Designing a minibinder against acylphosphatase from Nitrososphaerota

Target acylphosphatase: MTNQRVRLFVTGRVQGVFFRQSLKAKSIQNNVFGWVKNLPDGRVECVLEGTGDNVSKLVKWAHVGPANSIVENVEIHDEEFNNEFSKFDVLY

Starting binder: SLREAILEFVEEFFEDVKREFPVTPRRERILRRIKRLILEMVRADVISLDLLTAVLGRVNAAVAAGGDLEPTLRLAERIYREEMRRRRNQ

Predicted complex (target, then binder):
């Protein structure tokens, strides 16, 4: 019943493999809001806001990623929930 | 609504893939045909988000590889026929 906000940094073969769009699909499915973007250093960064249970589902999925990805590491930073987002955006 | 969110997701996907991987006019025509089939299935509420995401992942992989998109179109057409048939038989 708690609301949660996390910031993830995903390392591996995670750009150009449909990672951001797959995460957006998961966000729609689980009512999680925020954003995801590719970083210049090759990582994927995202912010996830929602219920703790639903955010946990996305964090768990992020350790796996889509079929053509190789996720080597997921760095997780807990942040204060702000109810900042009403949608989930893929950023550029 | 959920359906509107999914329609928007599909629209954004096709714009993003063309931005990331510039395509020839022929490949773009094939992508538009694939997009049309997918949008019809979403509007008819006959494709699950999981299947949709899998199909879009296959489109992304095919475009990124730079090869022939006809097999990907044929896959989309097969899925369209199967899902629309299920609707007719409900």
């Amino acid at each position: 019943m708690t609301n949660q906000r996390v910031r993830l940094f995903v390392t591996g073969r995670v750009q150009g493999v449909f990672f951001r769009q797959s995460l957006k699909a998961k966000s729609i499915q689980n009512n999680v809001f925020g954003w995801v973007k590719n970083l210049p250093d090759g990582r994927v960064e995202c912010v996830l806001e929602g219920t703790g249970d639903n955010v946990s589902k996305l964090v768990k999925w992020a350790h796996v990623g889509p079929a053509n990805s190789i996720v080597e590491n997921v760095e997780i930073h807990d942040e204060e929930f702000n109810n900042e987002f009403s949608k989930f955006d893929v950023l550029y | 609504s959920l359906r509107e969110a999914i329609l928007e997701f599909v629209e954004e996907f096709f714009e993003d893939v063309k931005r990331e991987f510039p395509v020839t006019p022929r490949r773009e025509r094939i992508l538009r045909r694939i997009k049309r089939l997918i949008l019809e299935m979403v509007r008819a509420d006959v494709i699950s988000l999981d299947l949709l995401t899998a199909v879009l992942g296959r489109v992304n992989a095919a475009v990124a590889a730079g090869g022939d998109l006809e097999p990907t179109l044929r896959l989309a057409e097969r899925i369209y026929r199967e899902e629309m048939r299920r609707r007719r038989n409900q």

All structures and binding effects described here were predicted, not measured.

1. The first variant was L49F/A61L, both in the binder's helix 3. Leu49 had packed against target Ala25, Ile28 and Gln29, while Ala61 grazed target Asn68. For this pair, predicted binding was lower, so the starting design remained the reference. Leu61 packed against Asn68, but Phe49 lost Ile28, and binder Asp50 and Thr53 lost their contacts with Gln29 and Ala25, respectively. The rigid ring may have fitted the target helix less well than leucine.

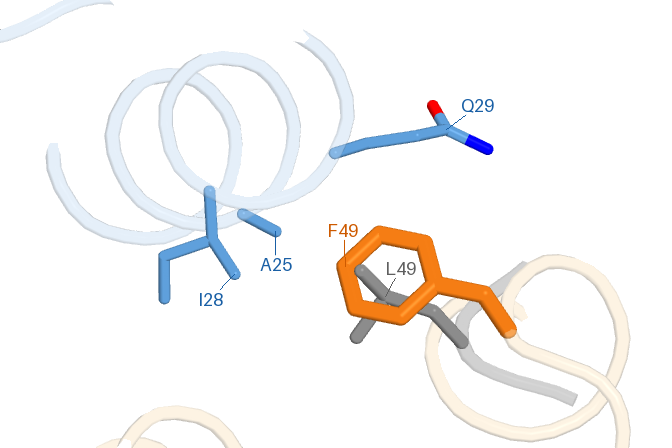
L49F beside target Ala25, Ile28 and Gln29, with the old side chain gray, the new one orange and target residues blue. The close-ups each come from a single predicted structure, whose polar contacts are dashed; the text goes by what most predictions agree on, which may be fewer bonds.

2. L2R/F9L changed helix 1, where Leu2 had brushed target Ile28 and Phe9 had lain against target Gln21, Lys24, Ala25 and Ile28. The variant was predicted to bind far more strongly and became the reference. Arg2 packed against Ile28, while Leu9 kept only Lys24 and Ala25. Elsewhere in the binder, Ala5 reached Ile28, Phe13 reached Gln21, and Glu8 formed a salt bridge with Lys24. A smaller residue at position 9 may have let the helix settle closer, though neither mutation was tested alone.

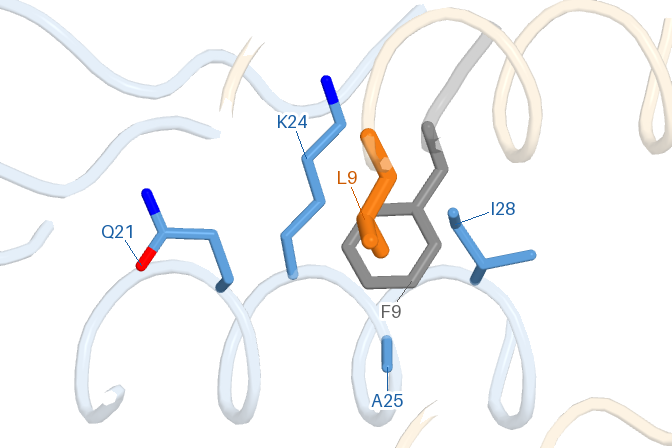
F9L with target Gln21, Lys24, Ala25 and Ile28.

3. E20Q/T53S replaced Glu20, a salt-bridge partner of target Arg20, and Thr53, which lightly touched target Phe18 and Ala25. Benchmarked against the reference, the variant ranked far lower for predicted binding and was dropped. It could not be placed reliably on the target, leaving no contacts to explain the result.

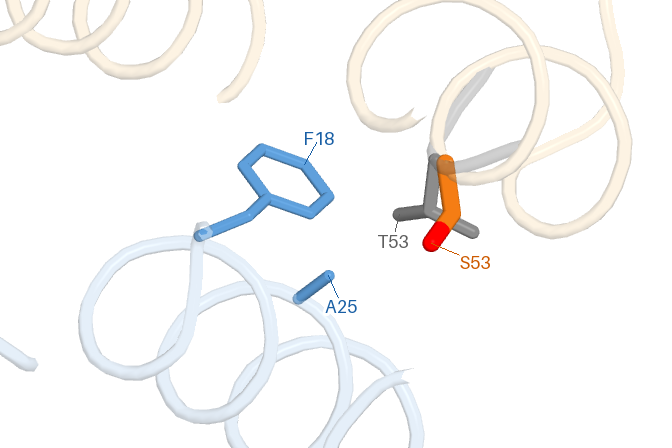
T53S overlaid on the reference pose, near target Phe18 and Ala25.

4. E8W/R19V altered two charged residues in helix 1. Glu8 had formed salt bridges with target Lys24 and Lys87, close to the like-charged target Asp89, and Arg19 had rested on target Tyr92. As a result of the mutations, much predicted affinity was lost, and the reference stood. Trp8 only grazed Lys24, and Val19 made no lasting contact. Binder Glu20 gained a hydrogen bond to the target's Gly16 backbone, but other losses included binder Asp16's salt bridge with target Arg20. Poorer charge pairing probably contributed.

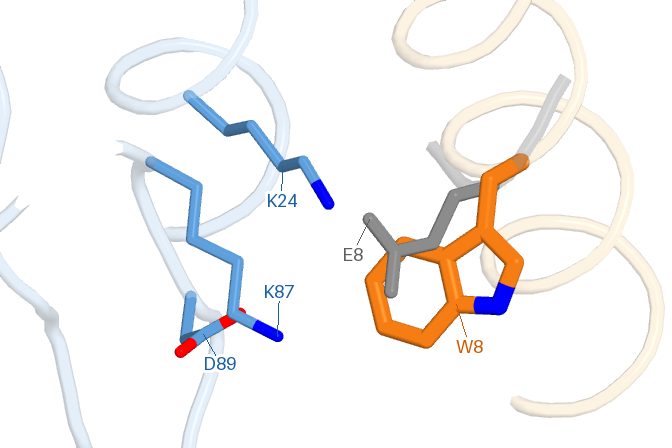
E8W with target Lys24, Lys87 and Asp89.

5. L49I/L56R changed two helix 3 leucines, Leu49 against target Ala25, Ile28 and Gln29, and Leu56 against target Phe18. With these mutations, computed binding came out far weaker than for the reference, which was kept. No dependable binding geometry emerged. Putting a charge into a hydrophobic contact may have been costly, as may the altered branching at position 49.

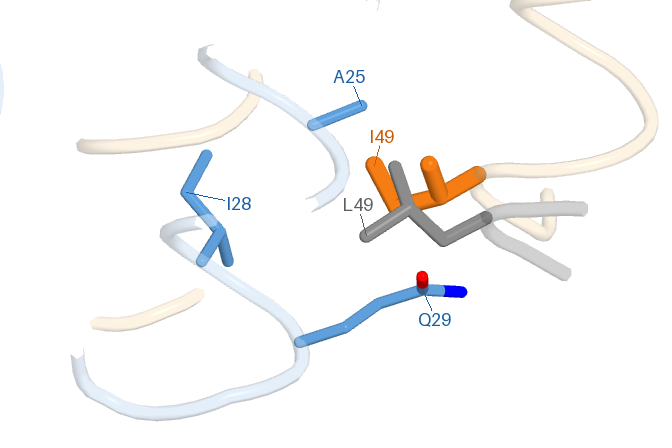
L49I overlaid on the reference pose, beside target Ala25, Ile28 and Gln29.

6. F13W/L49I paired the same Leu49 mutation with a larger ring in place of Phe13, which had contacted target Phe18 and Gln21. For this combination, predicted binding was lower, and neither mutation was retained. Trp13 kept both contacts, but Ile49 lost target Ile28. The binder gained Val17 packing against Phe18 and an Asp50 salt bridge to target Lys26, yet lost Leu56's packing and the bridges from Glu8 and Asp16 to target Lys24 and Arg20. Such scattered changes suggested that the binder had shifted.

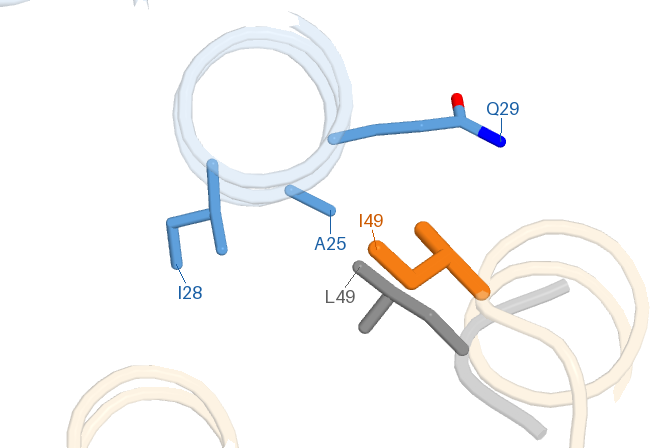
L49I with target Ala25, Ile28 and Gln29.

7. E8Q/N60M replaced Glu8, the partner of target Lys24 and Lys87, and Asn60, which had hydrogen-bonded to the target's Gly16 backbone and touched its Phe18. The variant was predicted to bind far less strongly than the reference and was set aside. Gln8 merely brushed Lys24, Met60 kept only Phe18, and binder Leu49 lost target Ile28. Glutamine resembles glutamate in shape but cannot form a salt bridge, so the missing charge may have mattered, although N60M could share the blame.

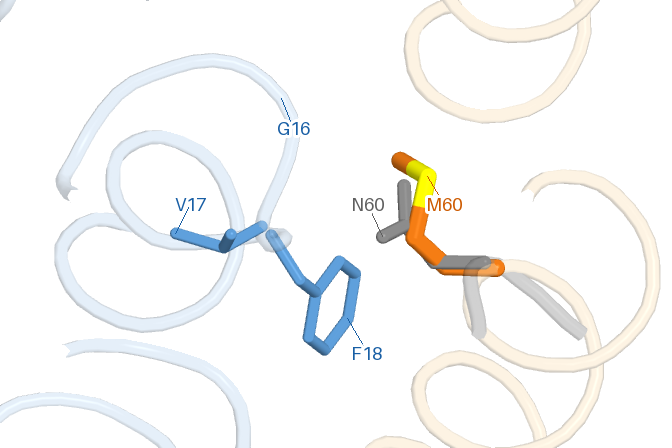
N60M with target Gly16, Val17 and Phe18.

8. A5E/I6D put acidic residues in place of Ala5 and Ile6, both of which had packed against target Ile28. Against the reference, the variant ranked far lower for predicted binding and was discarded. Its position on the target was uncertain. Carboxylates are costly to remove from water, and the hydrocarbon side chain of Ile28 presumably offered little in return.

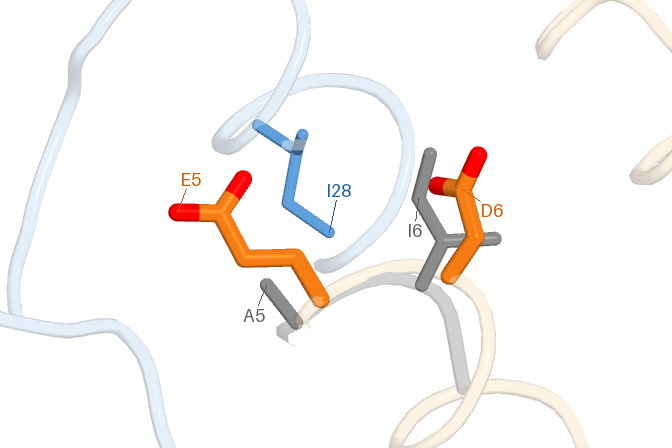
A5E/I6D overlaid on the reference pose, around target Ile28.

9. R19L/L49Y changed Arg19, which had leaned on target Tyr92, and Leu49, which had covered target Ala25, Ile28 and Gln29. As a result, predicted affinity fell sharply, and the reference was unchanged. The model gave no trustworthy arrangement of the complex. Together with the earlier phenylalanine variant, this hinted that position 49 accommodated aromatic rings poorly, though losing Arg19 may also have counted.

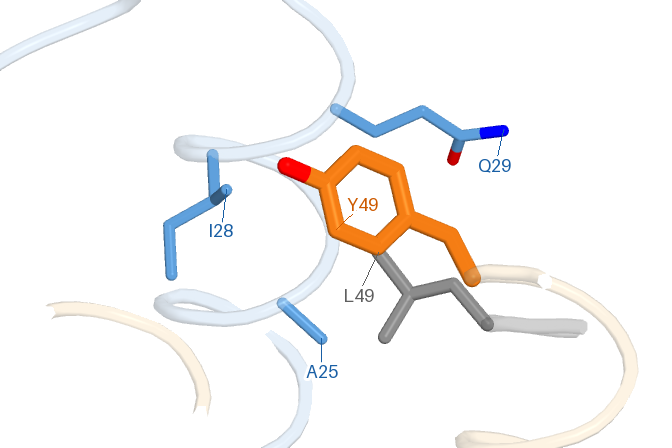
L49Y with target Ala25, Ile28 and Gln29.

10. D16E/D50F replaced two aspartates. Asp16 had formed a salt bridge with target Arg20, hydrogen-bonded to target Gln21 and Tyr92, and packed against that tyrosine; Asp50 had hydrogen-bonded to target Gln29. With these mutations, modelled binding came out weaker, so the reference stayed. Glu16 preserved the bridge and packing but neither hydrogen bond, and Phe50 found no stable partner. Glutamate's extra methylene may have misplaced the carboxylate, since hydrogen bonds demand more exact geometry than charge attraction does.

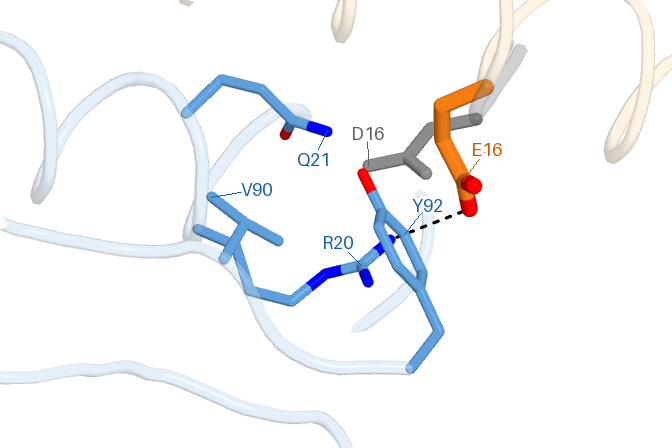
D16E with target Arg20, Gln21, Val90 and Tyr92.

11. E8I/D50S exchanged Glu8, which had paired with target Lys24 and Lys87, and Asp50, the partner of target Gln29. For this variant, predicted binding was far lower, and it was not carried forward. No reliable complex was obtained. Isoleucine cannot pair with lysine's charge, and serine may have been too short to reach Gln29.

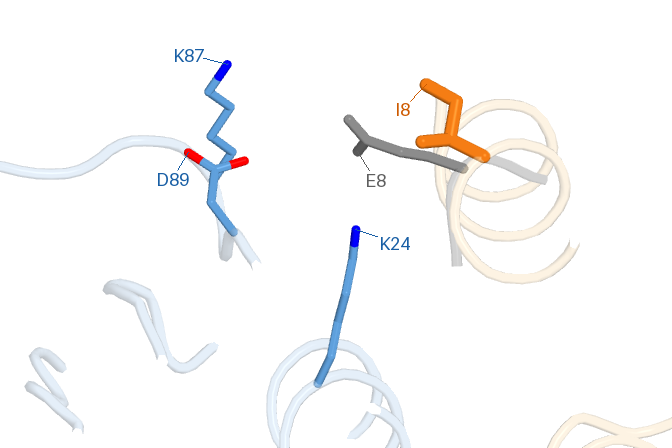
E8I with target Lys24, Lys87 and Asp89.

12. E12L/N60E changed Glu12, another salt-bridge partner of target Lys24, and Asn60, which had contacted target Gly16 and Phe18. The variant was expected to bind far less strongly than the reference and was dropped. Its contacts could not be assigned with confidence. Removing a charge beside lysine and adding one near an aromatic ring were both plausible penalties.

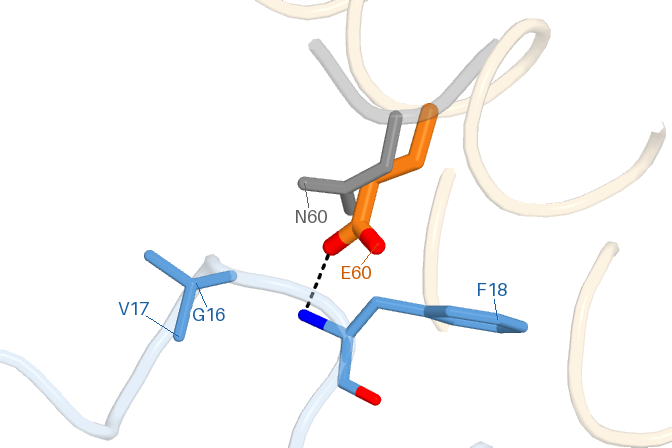
N60E with target Gly16, Val17 and Phe18.

13. A5L/I6E returned to Ala5 and Ile6, the binder's pair against target Ile28. Benchmarked against the reference, it ranked far lower for computed binding and was not kept. Leu5 still packed against Ile28, whereas Glu6 made no consistent contact. Binder Leu9 gained target Gln21, but binder Glu12 approached the like-charged target Asp89. Both variants with an acid at position 6 had fared badly, suggesting a need for a hydrophobic residue there, although both also changed position 5.

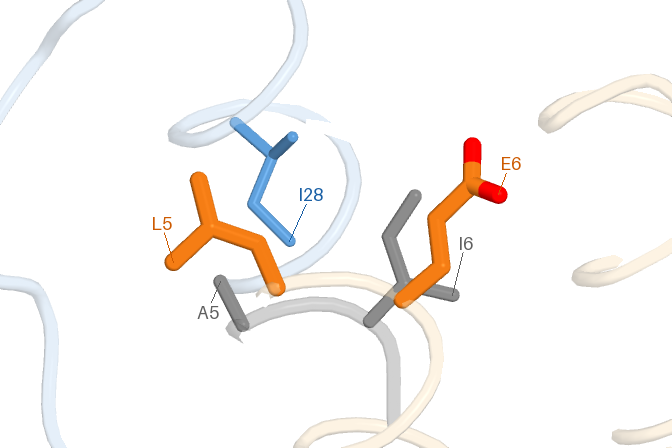
A5L/I6E with target Ile28.

14. L49W/L56I replaced Leu49, on target Ala25, Ile28 and Gln29, and Leu56, on target Phe18. The result was a large loss of predicted affinity, and the reference held. The variant had no well-defined placement. Since both new residues were hydrophobic, size and shape were the likelier problems: tryptophan is much bulkier than leucine, and isoleucine branches nearer the backbone.

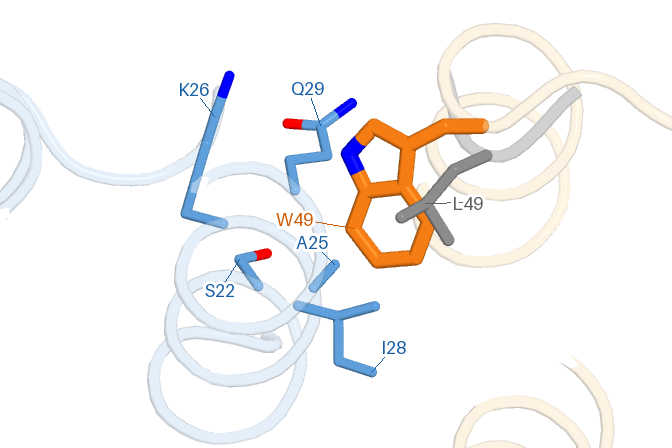
L49W overlaid on the reference pose, with target Ser22, Ala25, Lys26, Ile28 and Gln29.

15. L9G/D16W changed Leu9, which had packed against target Lys24 and Ala25, and Asp16, which had engaged target Arg20, Gln21 and Tyr92. With this pair, predicted binding came out far weaker than for the reference, which remained in place. The modelled complex was too uncertain to interpret. Glycine offers no side chain for packing and tends to destabilize helices, while tryptophan cannot mimic a carboxylate, so either could have been responsible.

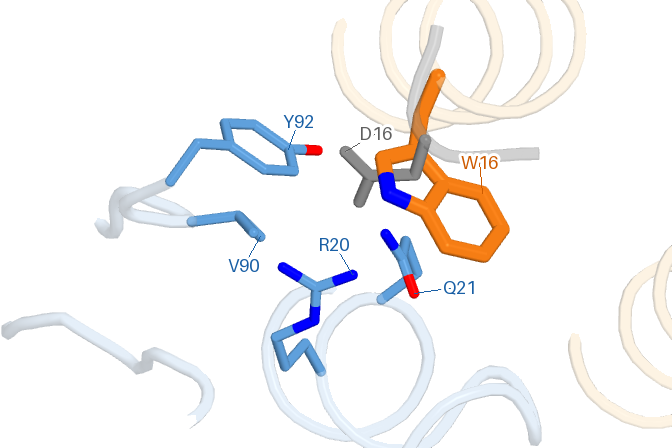
D16W with target Arg20, Gln21, Val90 and Tyr92.

16. E20D/V23I shortened Glu20, which had formed a salt bridge with target Arg20, and enlarged Val23, a binder loop residue without a persistent target contact. For this variant, predicted binding was higher, and it became the reference. Asp20 only skimmed target Gly16 and Arg20, and Ile23 made no lasting contact. Binder Phe13 lost target Gln21, and binder Asn60 lost its hydrogen bond to Gly16. These contacts did not explain the gain.

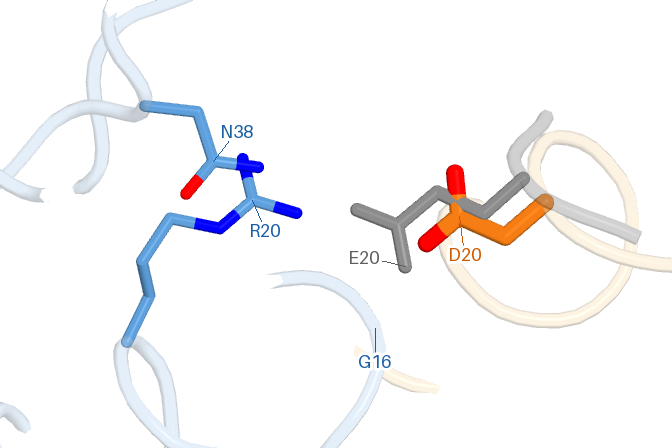
E20D with target Gly16, Arg20 and Asn38.

17. R3K/R88A replaced arginines in the binder's helices 1 and 4, neither in regular contact with the target. The variant was predicted to bind about as strongly as the reference, which was retained. Lys3 and Ala88 also stayed off the interface, probably explaining the lack of effect, although binder Arg19 came near the like-charged target Arg20.

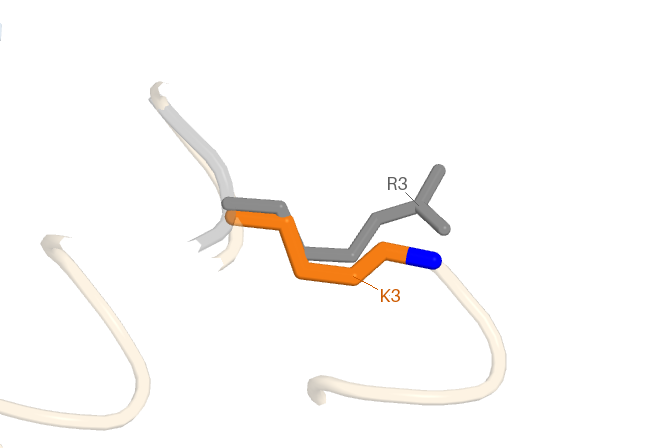
R3K, with no target residue close enough to be drawn.

The best design overall was variant 16, which carried L2R/F9L/E20D/V23I. It was predicted to bind far more strongly than the starting design, and its interface was modelled with confidence.

Final binder: SRREAILELVEEFFEDVKRDFPITPRRERILRRIKRLILEMVRADVISLDLLTAVLGRVNAAVAAGGDLEPTLRLAERIYREEMRRRRNQ

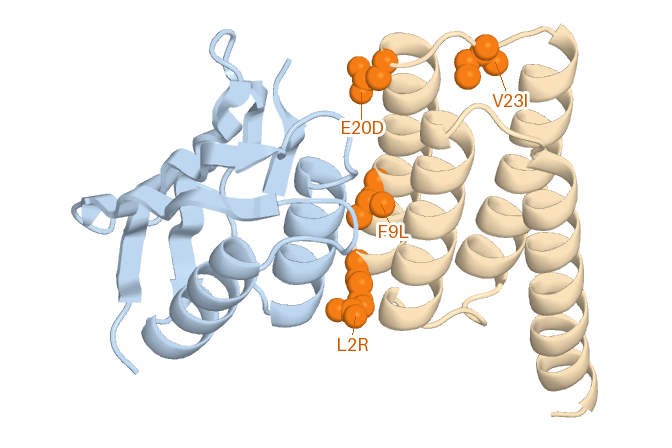
The final complex, with the target pale blue, the binder pale orange and side chains that differ from the start as orange spheres.

The predictions favored a binder that covered the target helix around Ala25 and Ile28 with modestly sized aliphatic side chains: Ala5, Ile6, Leu9 and Leu49. Binder Arg2 added packing and a hydrogen bond to the Ile28 backbone. A second patch, on the target loop at Phe18, was met by the binder's aromatic Phe13, aliphatic Leu56 and neutral Asn60.

Around these patches, the predictions favored acidic binder residues: Glu8 and Glu12 for target Lys24, the short Asp16 for target Arg20, Gln21 and Tyr92, and Asp50 for target Gln29. The long side chain of binder Arg19 also lay against Tyr92.

The predictions disfavored variants that placed charges at binder positions 5, 6, 56 or 60, removed the acids at 8, 12, 16 or 50, or exchanged Leu49 for isoleucine or an aromatic residue. Because mutations always came in pairs, each single-position preference remained an inference.